Side-chain changes in a minibinder against sigma-70 region 2

The site on sigma-70 region 2 from Eubacteriales posed a problem of mixed chemistry. Its helices and loops placed aromatic and aliphatic side chains among acidic and basic ones, so a binder had to cover nonpolar surface while leaving polar groups with either a partner or access to water. All structures and binding outcomes described here were predicted computationally, and none was measured.

Target sequence: MHREIESMLIYLSMIDSLEGKQKFEVIYIKYRQLMFYIANKILMDAKDSEDVVHDSFLKVIEIIDKIIDPESPQTRALIVTITENKAIDLYRKHKSKKVVLFDEEYLGVPDQDVLRSVEDVDLFTKAMAALPNRYRDVLLLRYSHGYTVEEISDILSMKPENVKKTIQRARKKLGEILEAEGW

Starting 92-residue minibinder: SRFKRFLKRIIKLFKKLASQGNKAFNEAFNKTLKKDKDDKDYKKVKKKAKGDSPEDFLEALADELDDEDEDIDEDFILLVLFFLLSFALRHL

Backbone model:
């Protein structure tokens, strides 16, 4: 049984400060549905998606004191990135059905380009899942969300030169993983 | 580079989606690349494109990636690649 008020009260009980509780409440109300949507697009499984949202809120609680403005674009990017990372991690543990991209109504005569495209997306997702979390974070912020090095520096509390180095290392590692898989 | 080869392959799929008039793809493409419209590599590809459609842009990008003298920044290659793969993951 899953109730929004009961779930939020459980999370609030984990936060010591009044200021943290207020920030979390704003984040929960504003982002819960978006987080479920993001997780479900990756996992295509409602129960797994609820688990990801739960785990994502636990991470938010862990860092709640570092969040300055819960309504800022920077906070939104952080929440989305946390959710994506946890969904990608869970995707690695058990394969999402690749037929999600290939409707069962194509039974018997699948398009070769569609089948190959699903394989390419699956390969990319597996490669992203094999990355250390920090590497995946910077790649998603830089290339999926379009943030600059300076914006990532603020979001992740890293020096800009360290962000640049981390992006370079993450790109290299991703390329190595894709090469090992035949690219 | 490996990303260039991978992007060229993924572009082939998404050119078909764009040419078939897939509304969701065309809307997402236009919204996403609008925010990159001032990028030098975006402008270079857009200038080469025969028209304003996402298909025209992807075709021009594929042609530019085949050019031996191409100087498209790997950063831009990854931006386009992540957009296409994120769309596939979320919508296809």
């Amino acid at each position: 049984m899953h109730r929004e008020i009961e779930s939020m009260l459980i999370y609030l009980s984990m936060i010591d400060s009044l200021e943290g509780k207020q920030k979390f409440e704003v984040i929960y109300i504003k982002y819960r549905q978006l987080m479920f949507y993001i997780a479900n697009k990756i996992l295509m499984d409602a129960k797994d998606s609820e688990d990801v949202v739960h785990d994502s809120f636990l991470k938010v609680i862990e860092i709640i004191d570092k969040i300055i403005d819960p309504e800022s674009p920077q906070t939104r990017a952080l929440i989305v990135t946390i959710t994506e990372n946890k969904a990608i991690d869970l995707y690695r543990k058990h394969k999402s059905k690749k037929v999600v991209l290939f409707d069962e109504e194509y039974l018997g005569v699948p398009d070769q380009d569609v089948l190959r495209s699903v394989e390419d997306v699956d390969l990319f997702t597996k490669a992203m899942a094999a990355l250390p979390n920090r590497y995946r974070d910077v790649l998603l912020l830089r290339y999926s969300h379009g943030y600059t090095v300076e914006e990532i520096s603020d979001i992740l509390s890293m020096k800009p030169e360290n962000v640049k180095k981390t992006i370079q290392r993450a790109r290299k590692k991703l390329g190595e993983i894709l090469e090992a898989e035949g690219w | 580079s490996r990303f260039k080869r991978f992007l060229k392959r993924i572009i082939k799929l998404f050119k078909k989606l764009a040419s078939q008039g897939n509304k969701a793809f065309n809307e997402a493409f236009n919204k996403t690349l609008k925010k990159d419209k001032d990028d030098k590599d975006y402008k270079k590809v857009k200038k080469k494109a025969k028209g304003d459609s996402p298909e025209d842009f992807l075709e021009a990008l594929a042609d530019e990636l085949d050019d031996e003298d191409e100087d498209i920044d790997e950063d831009f290659i990854l931006l386009v690649l992540f957009f296409l793969l994120s769309f596939a993951l979320r919508h296809l």

The binder met the target mainly through its first and fifth helices. Each step mutated the working design, meaning the best binder up to that point, and was judged against it.

Step 1, E74W+L79I in helix 5, was predicted to be strongly deleterious. Binder E74 had formed a salt bridge with target R171, whereas the uncharged tryptophan found no stable partner. Isoleucine at 79 still touched target Y143, but the binder shifted and helix 1 lost contacts with target F124, L174 and E179. The missing charge pair may have contributed, although the two mutations were not separated.

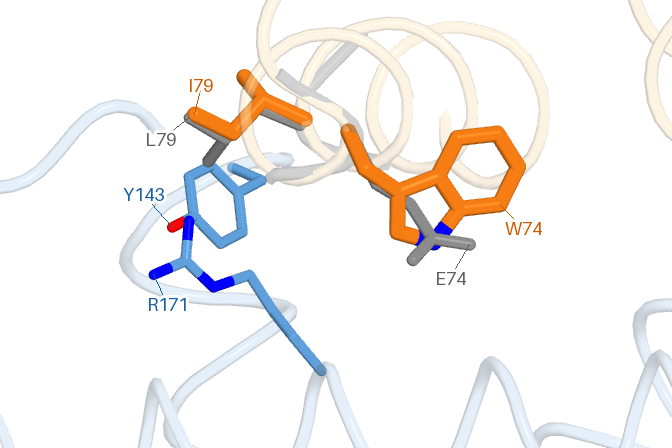
E74W+L79I near target Y143 and R171, with the old binder laid onto the new pose, old side chains in gray, new ones in orange and target residues in blue. Here and below, any dashes link polar atoms that lie close in one sampled model; the text follows the consensus of the predictions, so the two can differ.

In step 2, R9K+F82E was also predicted to be highly deleterious. R9 in helix 1 had paired with target D120, and F82 in helix 5 had sat among target F124, M128, L139, Y143, S144 and L174. The variant could not be placed reliably. Lysine preserves a positive charge, so the likelier cause was the cost of burying a carboxylate in a largely nonpolar pocket.

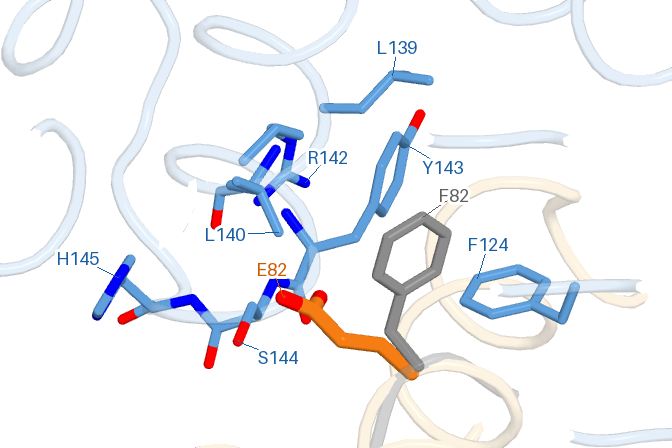
F82E laid onto the earlier pose, among target residues including F124, L139, Y143 and S144.

Step 3 introduced F6H+L13F in helix 1 and was predicted to be deleterious. Binder F6 had touched target D120, F124 and W183, of which the more polar histidine kept only W183. Phenylalanine at 13 retained the leucine's contact with target S117 and also reached L107 and V114, while binder F82 lost its contact with target S144. A longer reach at one position thus did not ensure a better design, and either mutation could have been responsible.

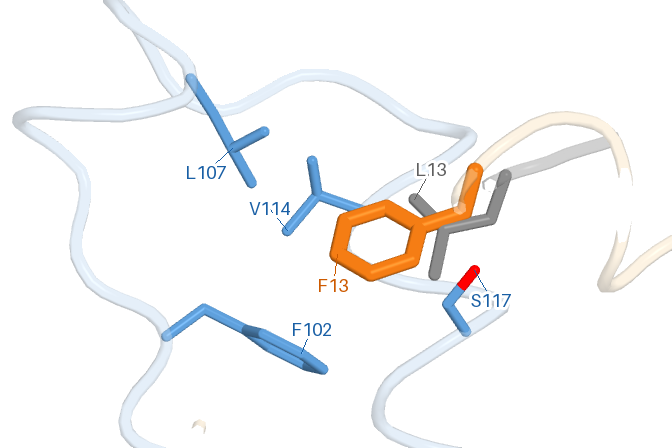
L13F beside target F102, L107, V114 and S117.

A strongly deleterious effect was predicted for step 4, R2K+D75A. In helix 1, R2 had formed a salt bridge with target E179 and a hydrogen bond to the backbone of target W183. In helix 5, D75 had paired with target R142 and hydrogen-bonded to target Y143, neither of which an alanine side chain can do. No dependable binding arrangement emerged. Because R2K conserved the charge, loss of the aspartate was the more plausible cause.

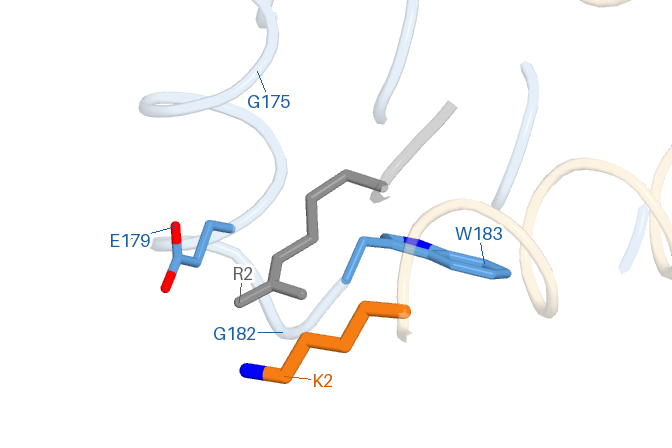
R2K superimposed on the earlier pose, near target G175, E179, G182 and W183.

F3Q, the single mutation of step 5, was predicted to be severely deleterious. This helix 1 phenylalanine had rested against target R171, L174, G175 and L178, and with glutamine there the binder's position became uncertain. A glycine in a helix leaves a shallow hollow that a flat ring can cover. A flexible, polar amide was probably a poor substitute on such a surface.

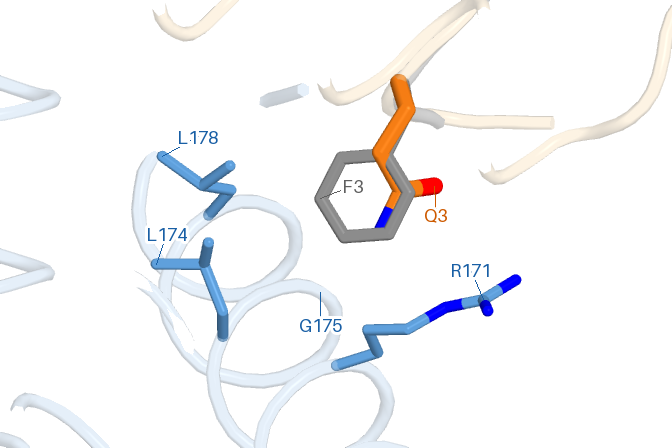
F3Q laid onto the earlier pose, facing target R171, L174, G175 and L178.

Step 6 tested F3W at the same position, and the mutation was predicted to be beneficial. Tryptophan lay against target R171, L174 and G175, though no longer L178. Nearby, binder R5 gained a salt bridge to target E179 and binder I10 reached target W183, while binder F6 exchanged target D120 and F124 for E179. Together with the glutamine result, this suggested that the patch suited a broad aromatic face. F3W entered the working design.

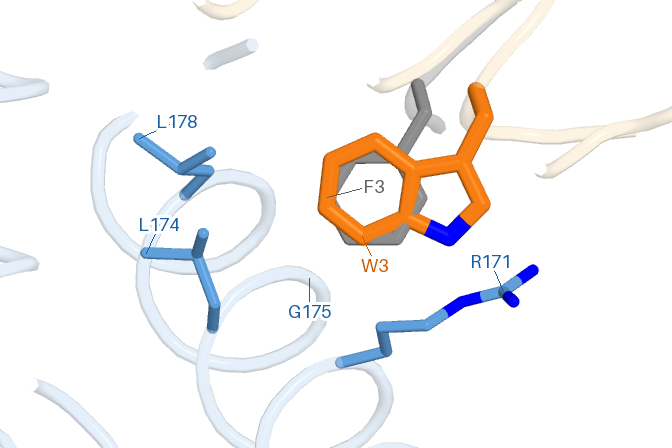
F3W against target R171, L174, G175 and L178.

For step 7, F82Y in helix 5, the prediction was strongly deleterious. Tyrosine kept the contacts with target F124 and Y143 and touched S144, but lost those that phenylalanine had made with M128, L139 and L174. The two side chains differ only by a hydroxyl group, which needs both room and a hydrogen-bonding partner. As with glutamate, the pocket appeared to accommodate a polar group poorly.

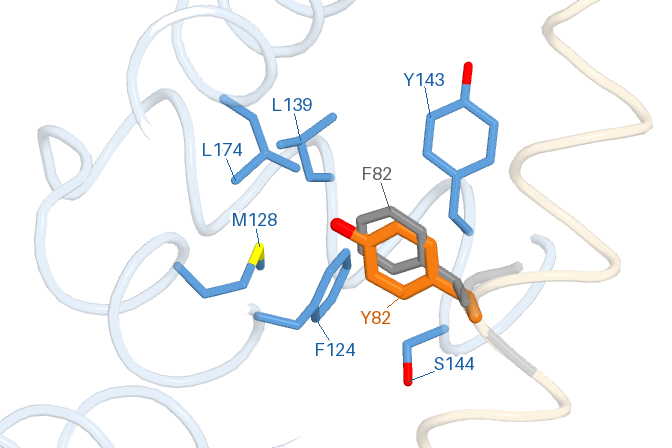
F82Y among target F124, M128, L139, Y143, S144 and L174.

Step 8 combined R5N+L89F and was predicted to be deleterious. In helix 1, the short, neutral asparagine made no lasting contact, giving up the arginine's salt bridge to target E179 and its hydrogen bond to the backbone of target W183. In helix 5, phenylalanine at 89 stayed on target I42 but touched T125 in place of Y91 and V121. Binder W3 also lost contact with target R171. The cost could not be assigned to either mutation alone.

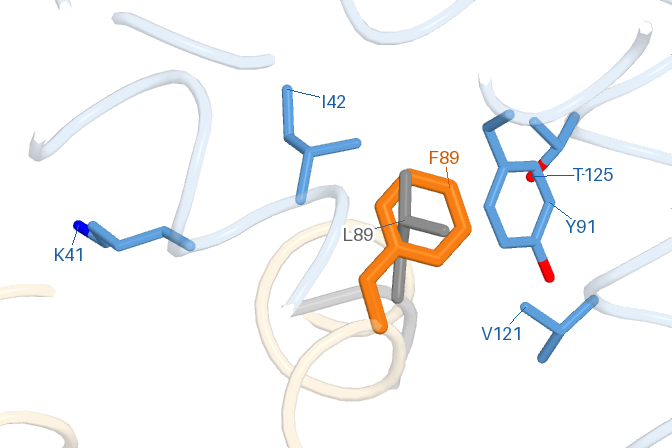
L89F with target K41, I42, Y91, V121 and T125.

In step 9, L85W in helix 5 was predicted to be beneficial. The leucine had touched only target F124 and W183. Tryptophan spread across target I88, F124, T125, M128 and L140 and formed a hydrogen bond with T125, and binder L81 gained a contact with target F124. The indole probably filled nonpolar space that leucine had left open, while its ring NH offered a partner for the threonine. L85W was carried forward alongside F3W.

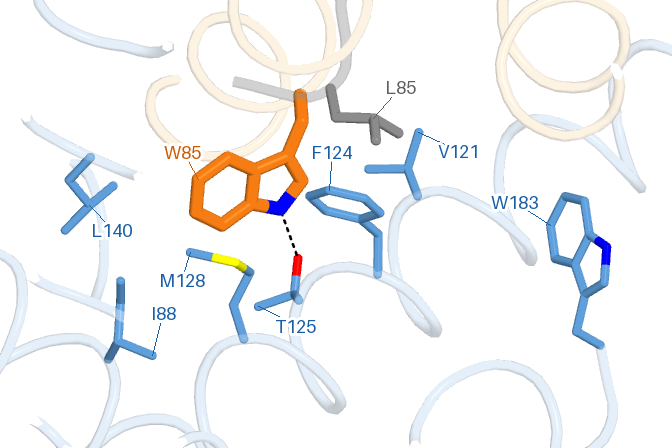
L85W among target residues including I88, F124, T125, M128 and L140.

The pair in step 10, F6P+L89V, was predicted to be roughly neutral. Proline in helix 1 kept the contact with target W183 but not L178, and valine in helix 5 kept target I42 but not T125. Binder R90 also lost touch with target K41. Proline usually strains a helix, and the reduced contacts did not explain the tolerance, though it suggested that neither position depended on bulk. The pair was not adopted.

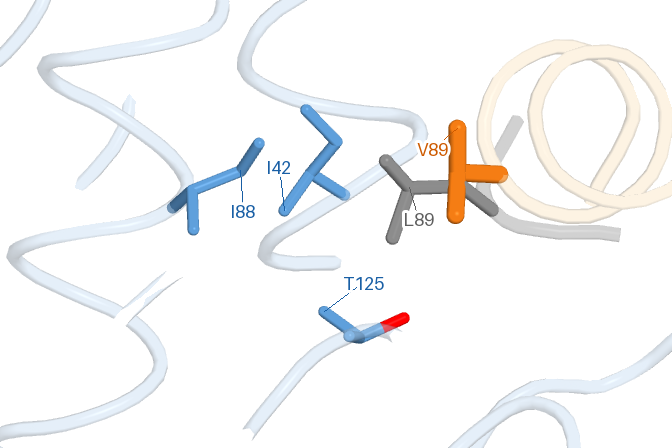
L89V near target I42, I88 and T125.

Step 11, L92F at the binder's C terminus, was likewise predicted to be neutral. The leucine had only grazed target V100 and V121, whereas phenylalanine settled against target L101 and Y106. Contacts made from a terminal loop may add little because a mobile residue must become ordered to form them. The working design kept L92.

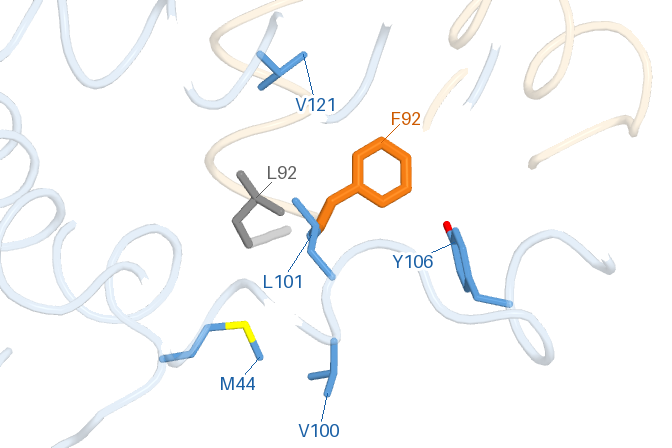
L92F with target M44, V100, L101, Y106 and V121.

R9K was tested alone in step 12 and was predicted to make little difference. Lysine in helix 1 remained against target D120 and W183, although without the salt bridge that arginine had made to D120. That bridge therefore seemed dispensable, which supported the inference that F82E had caused the loss in step 2. R9 was retained.

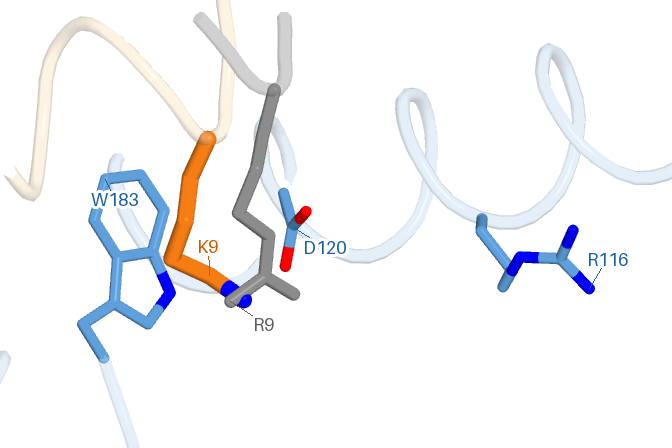
R9K beside target R116, D120 and W183.

Step 13, R2V+R90Y, changed both ends of the binder and was predicted to be beneficial. Valine in helix 1 gave up the salt bridge to target E179 and instead lay against E179 and W183. In helix 5, where arginine had touched target K41, tyrosine covered both I38 and K41 and hydrogen-bonded to E84. Binder F6 also regained target D120 and F124. A neutral ring with a polar tip may have suited this mixed patch better than a positive charge beside a lysine, but neither mutation was isolated. Both joined the working design.

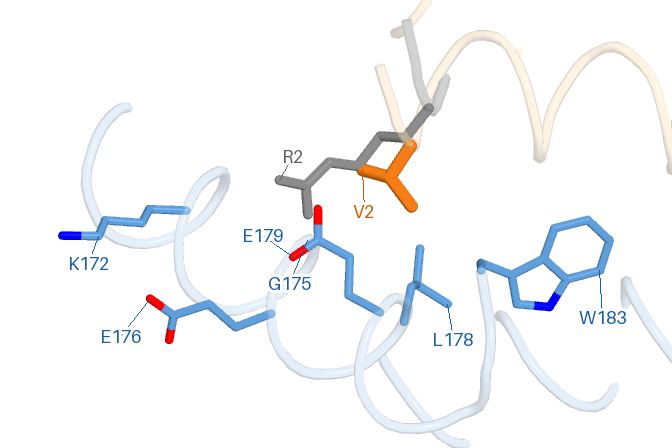
R2V near target residues including G175, L178, E179 and W183.

In step 14, W85H+A88I in helix 5 was predicted to be highly deleterious. Histidine kept the contacts with target F124 and T125, including the hydrogen bond, but no longer reached target I88, M128 or L140. The new isoleucine at binder position 88 touched target V121, as alanine had. The loss of nonpolar coverage at 85 was the likely cause, although a cost from the bulkier isoleucine could not be excluded.

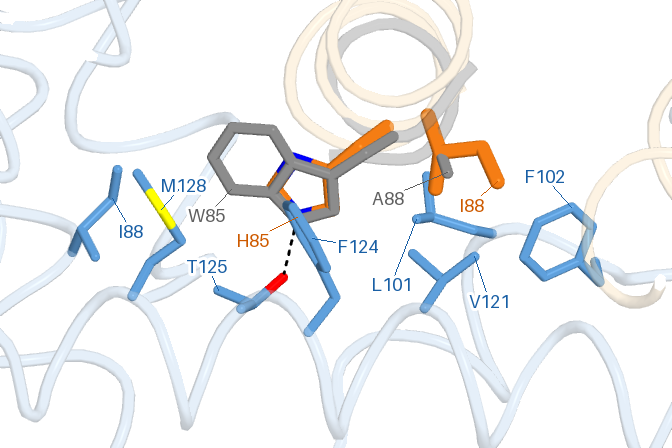
W85H+A88I with target residues including I88, V121, F124, T125 and M128.

An essentially neutral effect was predicted for step 15, R5K in helix 1. Lysine stayed against target W183 but lacked the arginine's hydrogen bond to that residue's backbone, and binder F6 lost contact with target L178. Either long, basic side chain appeared adequate here, and the working design was unchanged.

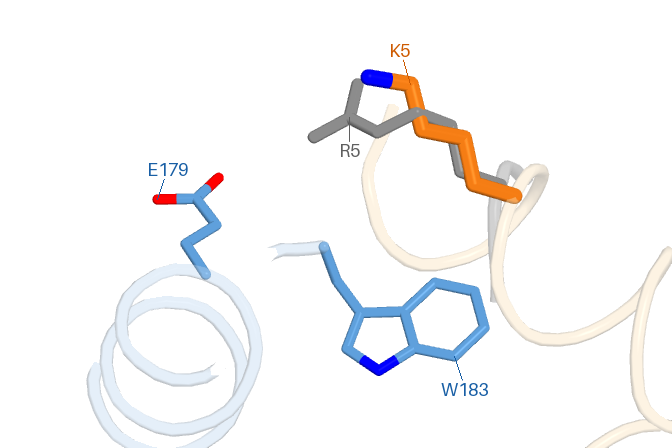
R5K beside target E179 and W183.

Step 16, W85S, was predicted to be strongly deleterious. Of the tryptophan's partners, serine retained only target F124, and the hydrogen bond to T125 disappeared. Binder R5 and L89 also lost contacts with target W183 and I88, respectively. This single mutation agreed with the leucine and histidine variants in suggesting that the pocket favored a large side chain able to span it.

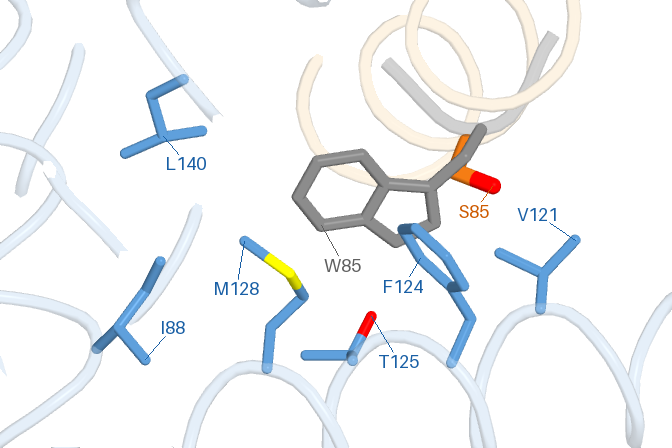
W85S among target I88, V121, F124, T125, M128 and L140.

Step 17 placed F6A+K16Y in helix 1, a combination predicted to be beneficial. Alanine kept only target W183, giving up D120, F124 and L178. Lysine at 16 had merely brushed target V114, whereas tyrosine lay against F102, P110 and V114. Binder R5 recovered its salt bridge to target E179, and binder I10 gained a backbone hydrogen bond with target S117. The ring plausibly extended the interface onto another nonpolar patch, and the smaller residue at 6 may have let the helix settle differently. Both mutations were kept.

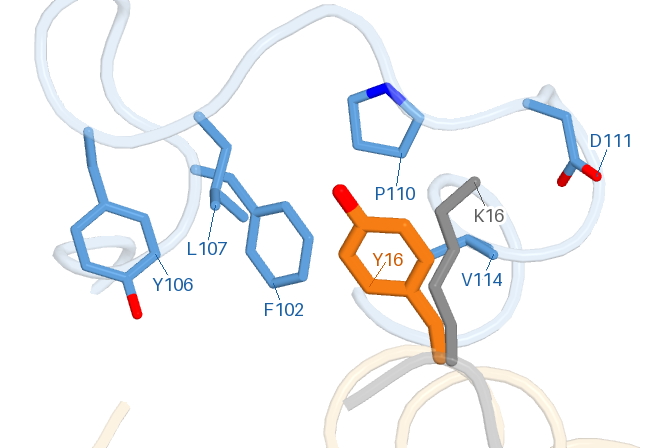
K16Y near target residues including F102, P110 and V114.

In step 18, Y16K+Y90F was predicted to be deleterious. Lysine at 16 touched target V114 but not F102 or P110, and binder I10 lost its backbone hydrogen bond with target S117. Phenylalanine at 90, lacking the hydroxyl, lost the hydrogen bond to target E84 and the contact with I38, leaving only K41. The result was consistent with a contribution from either tyrosine or both, and both stayed in the working design.

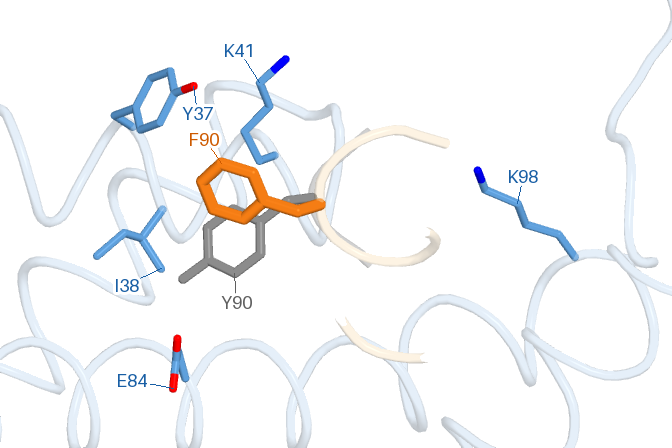
Y90F with target Y37, I38, K41, E84 and K98.

The best design overall was the one produced in step 17, which carried R2V+F3W+F6A+K16Y+L85W+R90Y. It was predicted to be far better than the starting binder, and its interface was modelled with confidence.

Final sequence: SVWKRALKRIIKLFKYLASQGNKAFNEAFNKTLKKDKDDKDYKKVKKKAKGDSPEDFLEALADELDDEDEDIDEDFILLVLFFLWSFALYHL

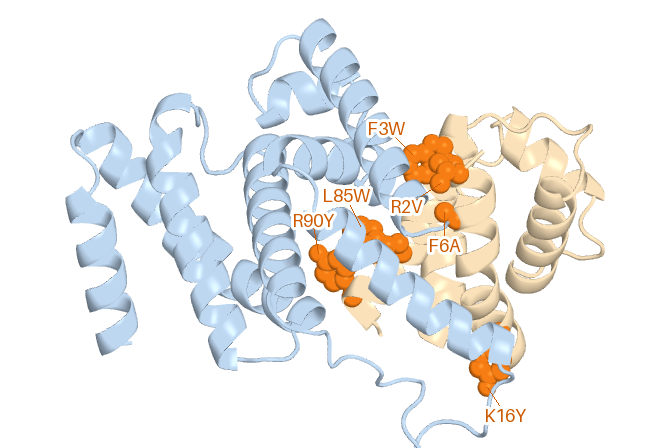
The whole final complex, with the target in pale blue, the binder in pale orange and the side chains that differ from the start as orange spheres.

Overall, the predictions favored an interface carried by aromatic residues at binder positions 3, 82 and 85. Tryptophan at 3 covered the surface around target G175, phenylalanine at 82 occupied the pocket lined by target M128, L139 and L174, and tryptophan at 85 spanned target I88, M128 and L140 while hydrogen-bonding to T125. They disfavored glutamine at 3, a hydroxyl or probably a charge at 82, and smaller side chains at 85.

On evidence from paired mutations, the predictions also favored tyrosines at binder positions 16 and 90, facing target F102 and E84 respectively, and keeping the acidic E74 and D75 opposite target R171 and R142. The remaining positions tested with neutral or beneficial results appeared less demanding: binder positions 2, 6 and 89 accepted smaller nonpolar residues, 5 and 9 accepted either arginine or lysine, and an aromatic ring at 92 brought no predicted gain.